Biochemist: Which surface does this minibinder cover? The target is an AAA domain-containing protein from Mycobacteriales.

Target sequence: MAFGGTRKKDEIAQLADRVRQPIRNDFRVAVLSLKGGVGKTTVTVGLGSALASLRGDRVIAVDANPDLGTLARRIPAQTASTVRDLLQDEHLERYMDVRKHTSQAPSRLEVLASERDPAISEAFTEDEYLQVIEILENHYNMILTDCGTGLVQSAMAGVMKSATALVLVTSPALDGAQSAVATLDWLVAHGYEQIARETVVVIAASKTRNAPVDVNMLREYFLGRTRAVQIIPYDEHLAIGGFIDLNEMKPATRSAFLELAATMVQPFAIQPPPAYYGGPFGGMPPQGAPMPGAPMQAQPQGVPMQAPQQGPQVPQV

Starting binder, 64 residues: MTKEEKLEFLKELYKANQDAFFKAFNEMGANGSATKEEKQFVFDLYDETNLAFFLTYDKVLALQ

Predicted complex (target, then binder):
Amino acid sequence: MAFGGTRKKDEIAQLADRVRQPIRNDFRVAVLSLKGGVGKTTVTVGLGSALASLRGDRVIAVDANPDLGTLARRIPAQTASTVRDLLQDEHLERYMDVRKHTSQAPSRLEVLASERDPAISEAFTEDEYLQVIEILENHYNMILTDCGTGLVQSAMAGVMKSATALVLVTSPALDGAQSAVATLDWLVAHGYEQIARETVVVIAASKTRNAPVDVNMLREYFLGRTRAVQIIPYDEHLAIGGFIDLNEMKPATRSAFLELAATMVQPFAIQPPPAYYGGPFGGMPPQGAPMPGAPMQAQPQGVPMQAPQQGPQVPQV
Amino acid sequence: MTKEEKLEFLKELYKANQDAFFKAFNEMGANGSATKEEKQFVFDLYDETNLAFFLTYDKVLALQ
């Protein structure tokens, strides 16, 4: 009798349990890459699908790319509506009013598309992004933002103000890896060192015979500077550029996204009430080396596990 | 040098620094013999030089 099959089922079940743990309601993750073509949108949909398929929470991915983002092409479309149509709707009182602007994948992940008309060249501004987040946080427990390329684009200031966690996507290609390192360097140099240390780096493998950058050395470098590194293996289902479906991924790829999802929820975990467990657990996820509160300060109910701040805050120097 | 020339020089030097360090990363990985201490020295130096470039860039950018 091979024990390997039983062990894999136990490992998957443990990952799923970690993904399902109760979390705070300020889960706003920005998915970043300075270089196009490294798999940023793929990671956004794969992570969002893993979260949505395993949890009862409403999960949405927002396309904040100023130049005809492709997020909505990765799931079956149910609407032609875009983020701009949402912003122009004056009747957004209930979830179903927002839902008519989104498309929902079989995983239950919802997607809010970017503008599709190339004749419209308006940039997505900081204020517009923050308005979108204000609308969405009333209806969605988990918000992913698929960011545009470039740290100085107008929407990025809004993203950095509202995000409570970052995912930085890179590839083992030389220019992709250089761009990811430059992104971390920029964050540290510009007063975002705390959120940079809490960043999760995703190395999205591609089908090449040679890795132009040594993946193990790149992983070791990022592990010293960030919270975690997740490798997404090459997967033809992801590479062909069609709809992303967790069930069409290879087992290793699906496990990698499940592991990424578990990693992303951990800082947001809340402590169970003491009456149920009798033991002390921190109620707030880690948020780097935050200031310890003064004794008896007002705190969220339950002992914090160093959880992130309220939304729209981003750690500052 | 003008402000613009200083900024461009810094960008070029930063790019050259990136290229040099990734070559070093690949050489350490290819040999498999780099110690933990040797890797950490290179990583720390890389971080320190990158910070210096960005801080200097900001100082030049603030000039009149």

Structural biologist: The binder's two helices lie across two helical stretches of the target, Leu174 to His190 and Met217 to Arg225, and the loop from Pro212 to Asp214. All structures and binding changes here come from computer prediction, with nothing measured at the bench.

Biochemist: What does Phe43→Pro do in the binder's second helix?

Structural biologist: It scores far below the start. Phe43 rests against the target's Met217, Glu220 and Tyr221, whereas the mutant has no reliable placement. Proline removes the aromatic ring and tends to disrupt helices, so either could be responsible.

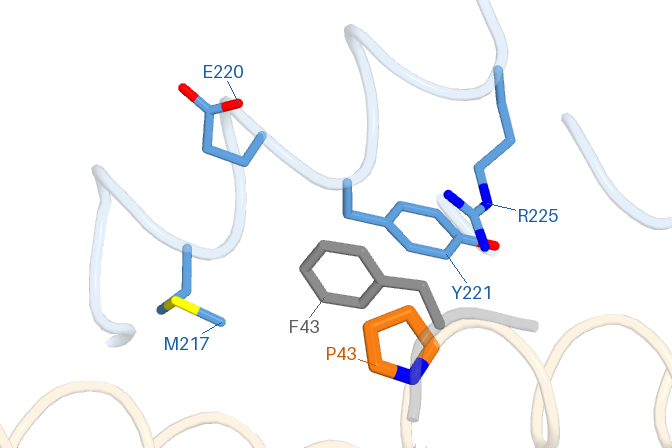
Phe43→Pro, with the old side chain in gray, the new one in orange, and target residues Met217, Glu220, Tyr221 and Arg225 in blue. The close-ups each come from a single predicted structure, whose polar contacts are dashed; the text counts only contacts that most of the models share.

Biochemist: And Phe43→Leu?

Structural biologist: That is also expected to hurt badly, and the binding position is again uncertain. Leucine is hydrophobic and comfortable in helices, which suggests that the ring's size and shape matter.

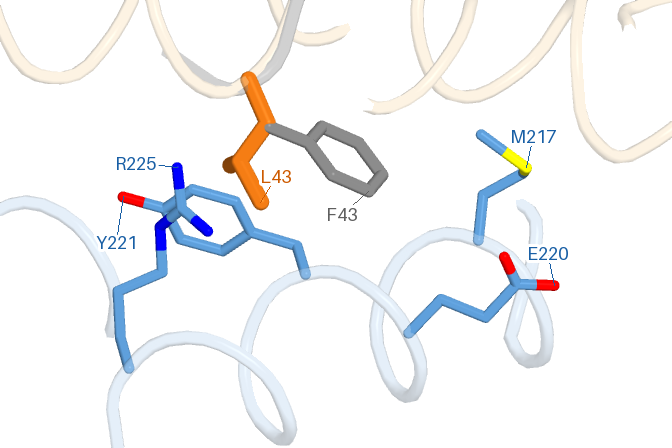
Phe43→Leu laid onto the starting pose, beside target Met217, Glu220, Tyr221 and Arg225.

Biochemist: What about Phe43→Tyr?

Structural biologist: It underperforms in silico, though less severely, and also lacks a trustworthy pose. Keeping the ring may limit the damage, while the added hydroxyl may fit poorly. The starting design remains the current lead.

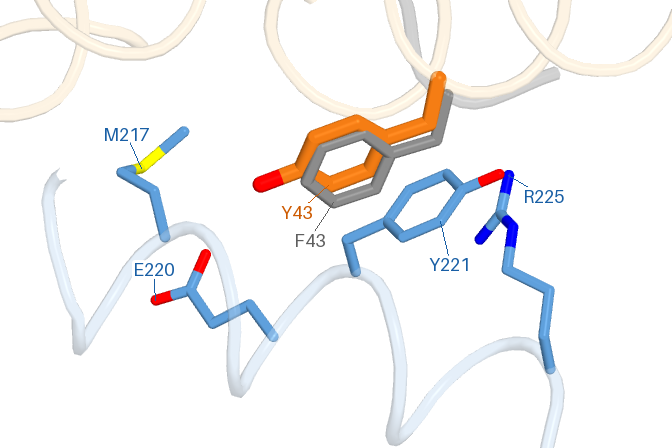
Phe43→Tyr near target Met217, Glu220, Tyr221 and Arg225.

Biochemist: One turn along that helix, how does Asp47→Asn fare?

Structural biologist: It scores about level, so Asp47 stays. Both side chains touch the target's Tyr221 and Arg225 and hydrogen-bond to Tyr221. Asparagine gives up the salt bridge to Arg225 but removes a negative charge near target Asp185, and these effects may cancel. Binder Tyr14 also picks up target Pro315.

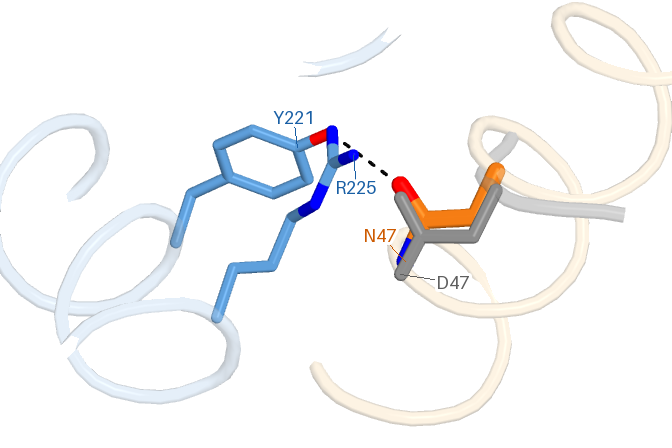
Asp47→Asn with target Tyr221 and Arg225.

Biochemist: In the first helix, what happens with Gln18→Met?

Structural biologist: This mutant outperforms the start in silico and becomes the current lead. Glutamine only grazes target Gln178 and Val181, while methionine settles against both and Ala182. A flexible, nonpolar chain plausibly suits that small hydrophobic patch.

Other changes may contribute: binder Phe21 gains target Tyr221 as binder Tyr46 loses it, and binder Phe25 reaches target Val213 and Met217.

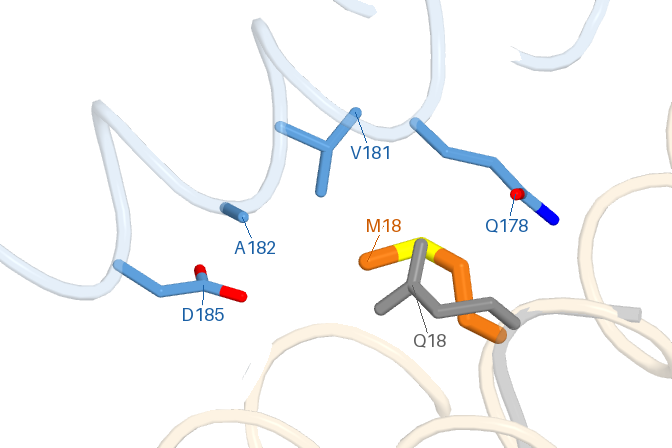
Gln18→Met, with the old binder laid onto the new pose, beside target Gln178, Val181, Ala182 and Asp185.

Biochemist: With Met18 in place, what does Phe25→Leu do?

Structural biologist: It is expected to help, and is carried forward. On the first helix, Phe25 touches target Val213, Met217, Leu218 and Tyr221, but leucine keeps only Met217. The contacts don't explain the gain, although a smaller side chain might ease crowding.

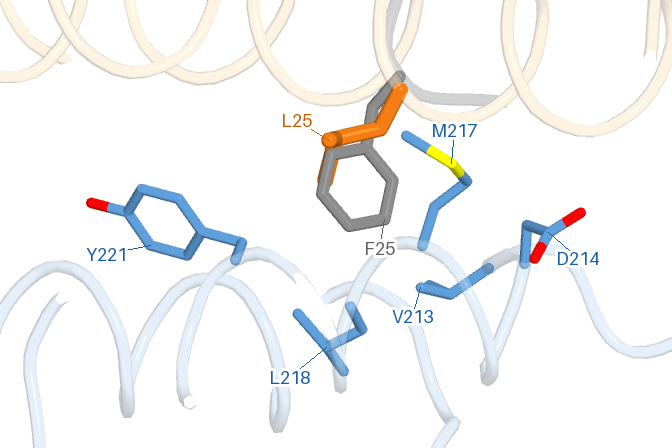
Phe25→Leu among target Val213, Asp214, Met217, Leu218 and Tyr221.

Biochemist: And the same exchange nearby, Phe22→Leu?

Structural biologist: That scores far below the current lead. Phe22 spans target Leu174, Ala177, Gln178, Val181, Val213 and Leu218, and leucine retains just Leu174 and Gln178. It seems too small to fill this largely hydrophobic pocket. Binder Leu25 gains target Leu218 and binder Tyr46 regains target Tyr221, without making up the loss.

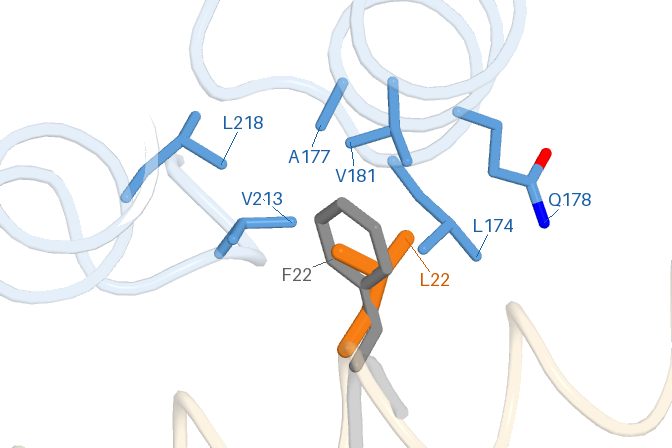
Phe22→Leu with target Leu174, Ala177, Gln178, Val181, Val213 and Leu218.

Biochemist: How about Asn26→Asp, toward the end of that helix?

Structural biologist: Little change is predicted, and Asn26 is kept. Its amide hydrogen-bonds to the backbone of target Asp214, whereas aspartate makes no consistent contact. That bond may therefore contribute little.

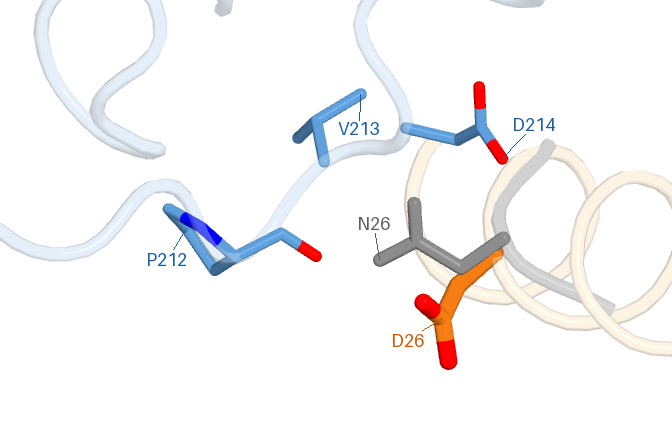
Asn26→Asp beside target Pro212, Val213 and Asp214.

Biochemist: Back on the second helix, what comes of Asn50→Ala?

Structural biologist: It scores above the current lead and replaces it. Asparagine lies against target Asp185 and hydrogen-bonds to it. Alanine hardly reaches that residue, and binder Tyr46 now contacts it. Alanine may make room for the tyrosine, and it also favors helices more than asparagine does.

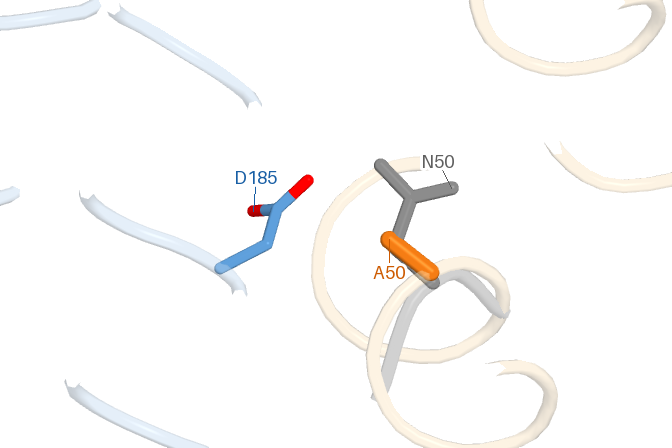
Asn50→Ala next to target Asp185.

Biochemist: On that background, what about Asp47→Leu?

Structural biologist: It underperforms heavily in silico, with no dependable pose. Leucine can supply neither aspartate's hydrogen bond to target Tyr221 nor its salt bridge to Arg225. Since asparagine is tolerated, losing polarity probably matters more than losing charge.

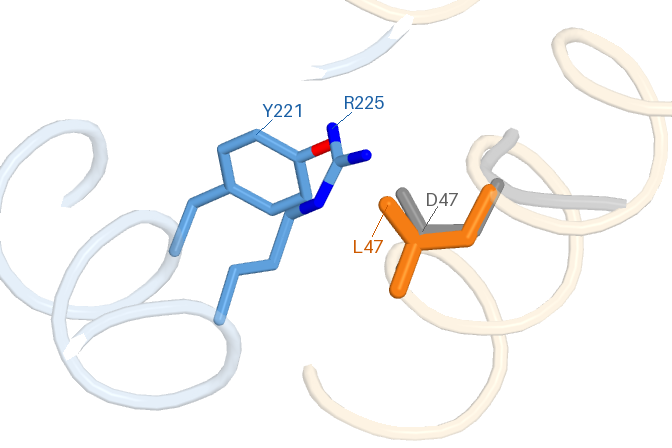
Asp47→Leu laid onto the earlier pose, with target Tyr221 and Arg225.

Biochemist: How does Met18→Ser compare?

Structural biologist: The two score about the same, so Met18 stays. Serine trades packing against target Gln178, Val181 and Ala182 for a hydrogen bond to Gln178, which may compensate. Binder Tyr14, Phe54 and Asp58 also meet target Val317, Pro315 and Pro312, respectively, though that proline-rich tail is probably flexible and those contacts deserve caution.

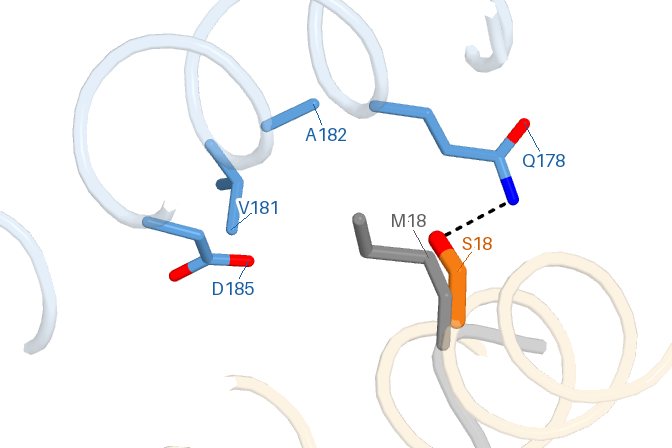
Met18→Ser near target Gln178, Val181, Ala182 and Asp185.

Biochemist: And Lys39→Arg, early in the second helix?

Structural biologist: It is expected to be roughly neutral, and Lys39 remains. Either residue lies along target Met217 and Glu220 and forms a salt bridge with Glu220, so the positive side chains appear interchangeable. Elsewhere, binder Asp58 loses its hydrogen bond to target His190.

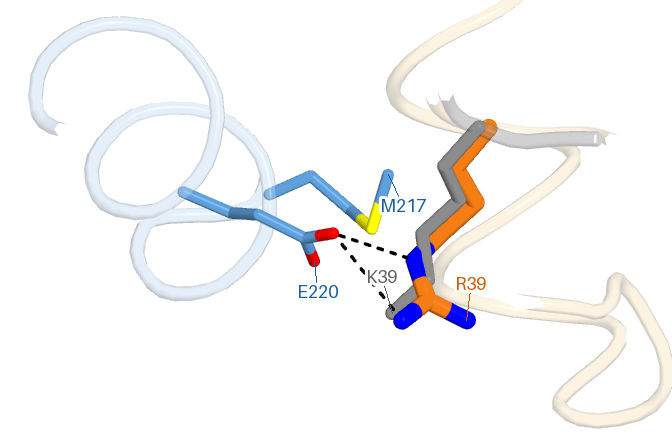
Lys39→Arg with target Met217 and Glu220.

Biochemist: What does Asp47→Ile give?

Structural biologist: A mutant that scores far below the current lead and cannot be placed with confidence. Like leucine, isoleucine offers no polar group to target Tyr221 and Arg225, and its branching near the backbone may also strain the helix.

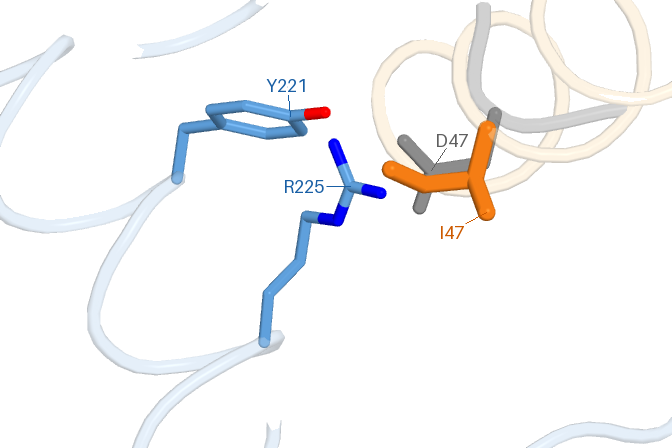
Asp47→Ile laid onto the earlier pose, beside target Tyr221 and Arg225.

Biochemist: And Met18→His?

Structural biologist: That mutation is expected to hurt greatly. Histidine still touches target Gln178, Val181 and Ala182, adding Val317 and a hydrogen bond to the Gln178 backbone. However, the binder shifts: its Tyr14 loses target Ala182 and its Phe22 loses target Leu218, while its Phe54 gains target Pro315. The rigid ring may fit only by displacing the binder.

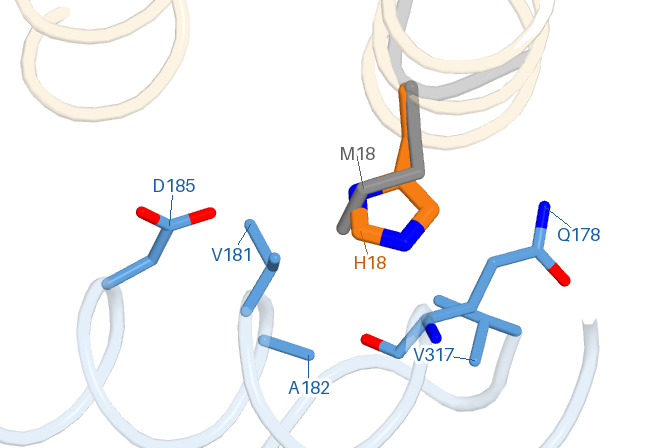
Met18→His, with the old binder laid onto the new pose, near target Gln178, Val181, Ala182, Asp185 and Val317.

Biochemist: Which design ranks highest overall?

Structural biologist: The one carrying Gln18→Met, Phe25→Leu and Asn50→Ala. It scores far above the start, and its interface is confidently predicted.

Its sequence: MTKEEKLEFLKELYKANMDAFFKALNEMGANGSATKEEKQFVFDLYDETALAFFLTYDKVLALQ

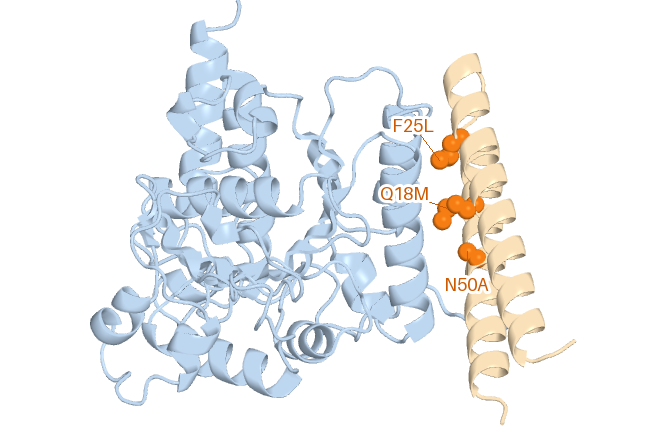
The whole final complex, with the target in pale blue, the binder in pale orange, and side chains that differ from the start as orange spheres.

Biochemist: So what does this target want from a binder?

Structural biologist: The predictions favor two phenylalanine anchors: binder Phe22 in the pocket around target Leu174, Val181 and Leu218, and binder Phe43 against target Met217, Glu220 and Tyr221. They also favor a polar residue, aspartate or asparagine, at binder position 47, facing target Tyr221 and Arg225.

Around these, the preferred binder has methionine or serine at 18, leucine over phenylalanine at 25, and alanine over asparagine at 50. Lysine and arginine serve about equally at 39, as do asparagine and aspartate at 26. Binder Tyr14, Tyr46 and Phe54 surround target Asp185 in the final model, though no mutant tests them.

The choices predicted to weaken binding, and so to avoid, are leucine at either anchor, proline or tyrosine at 43, leucine or isoleucine at 47, and histidine at 18.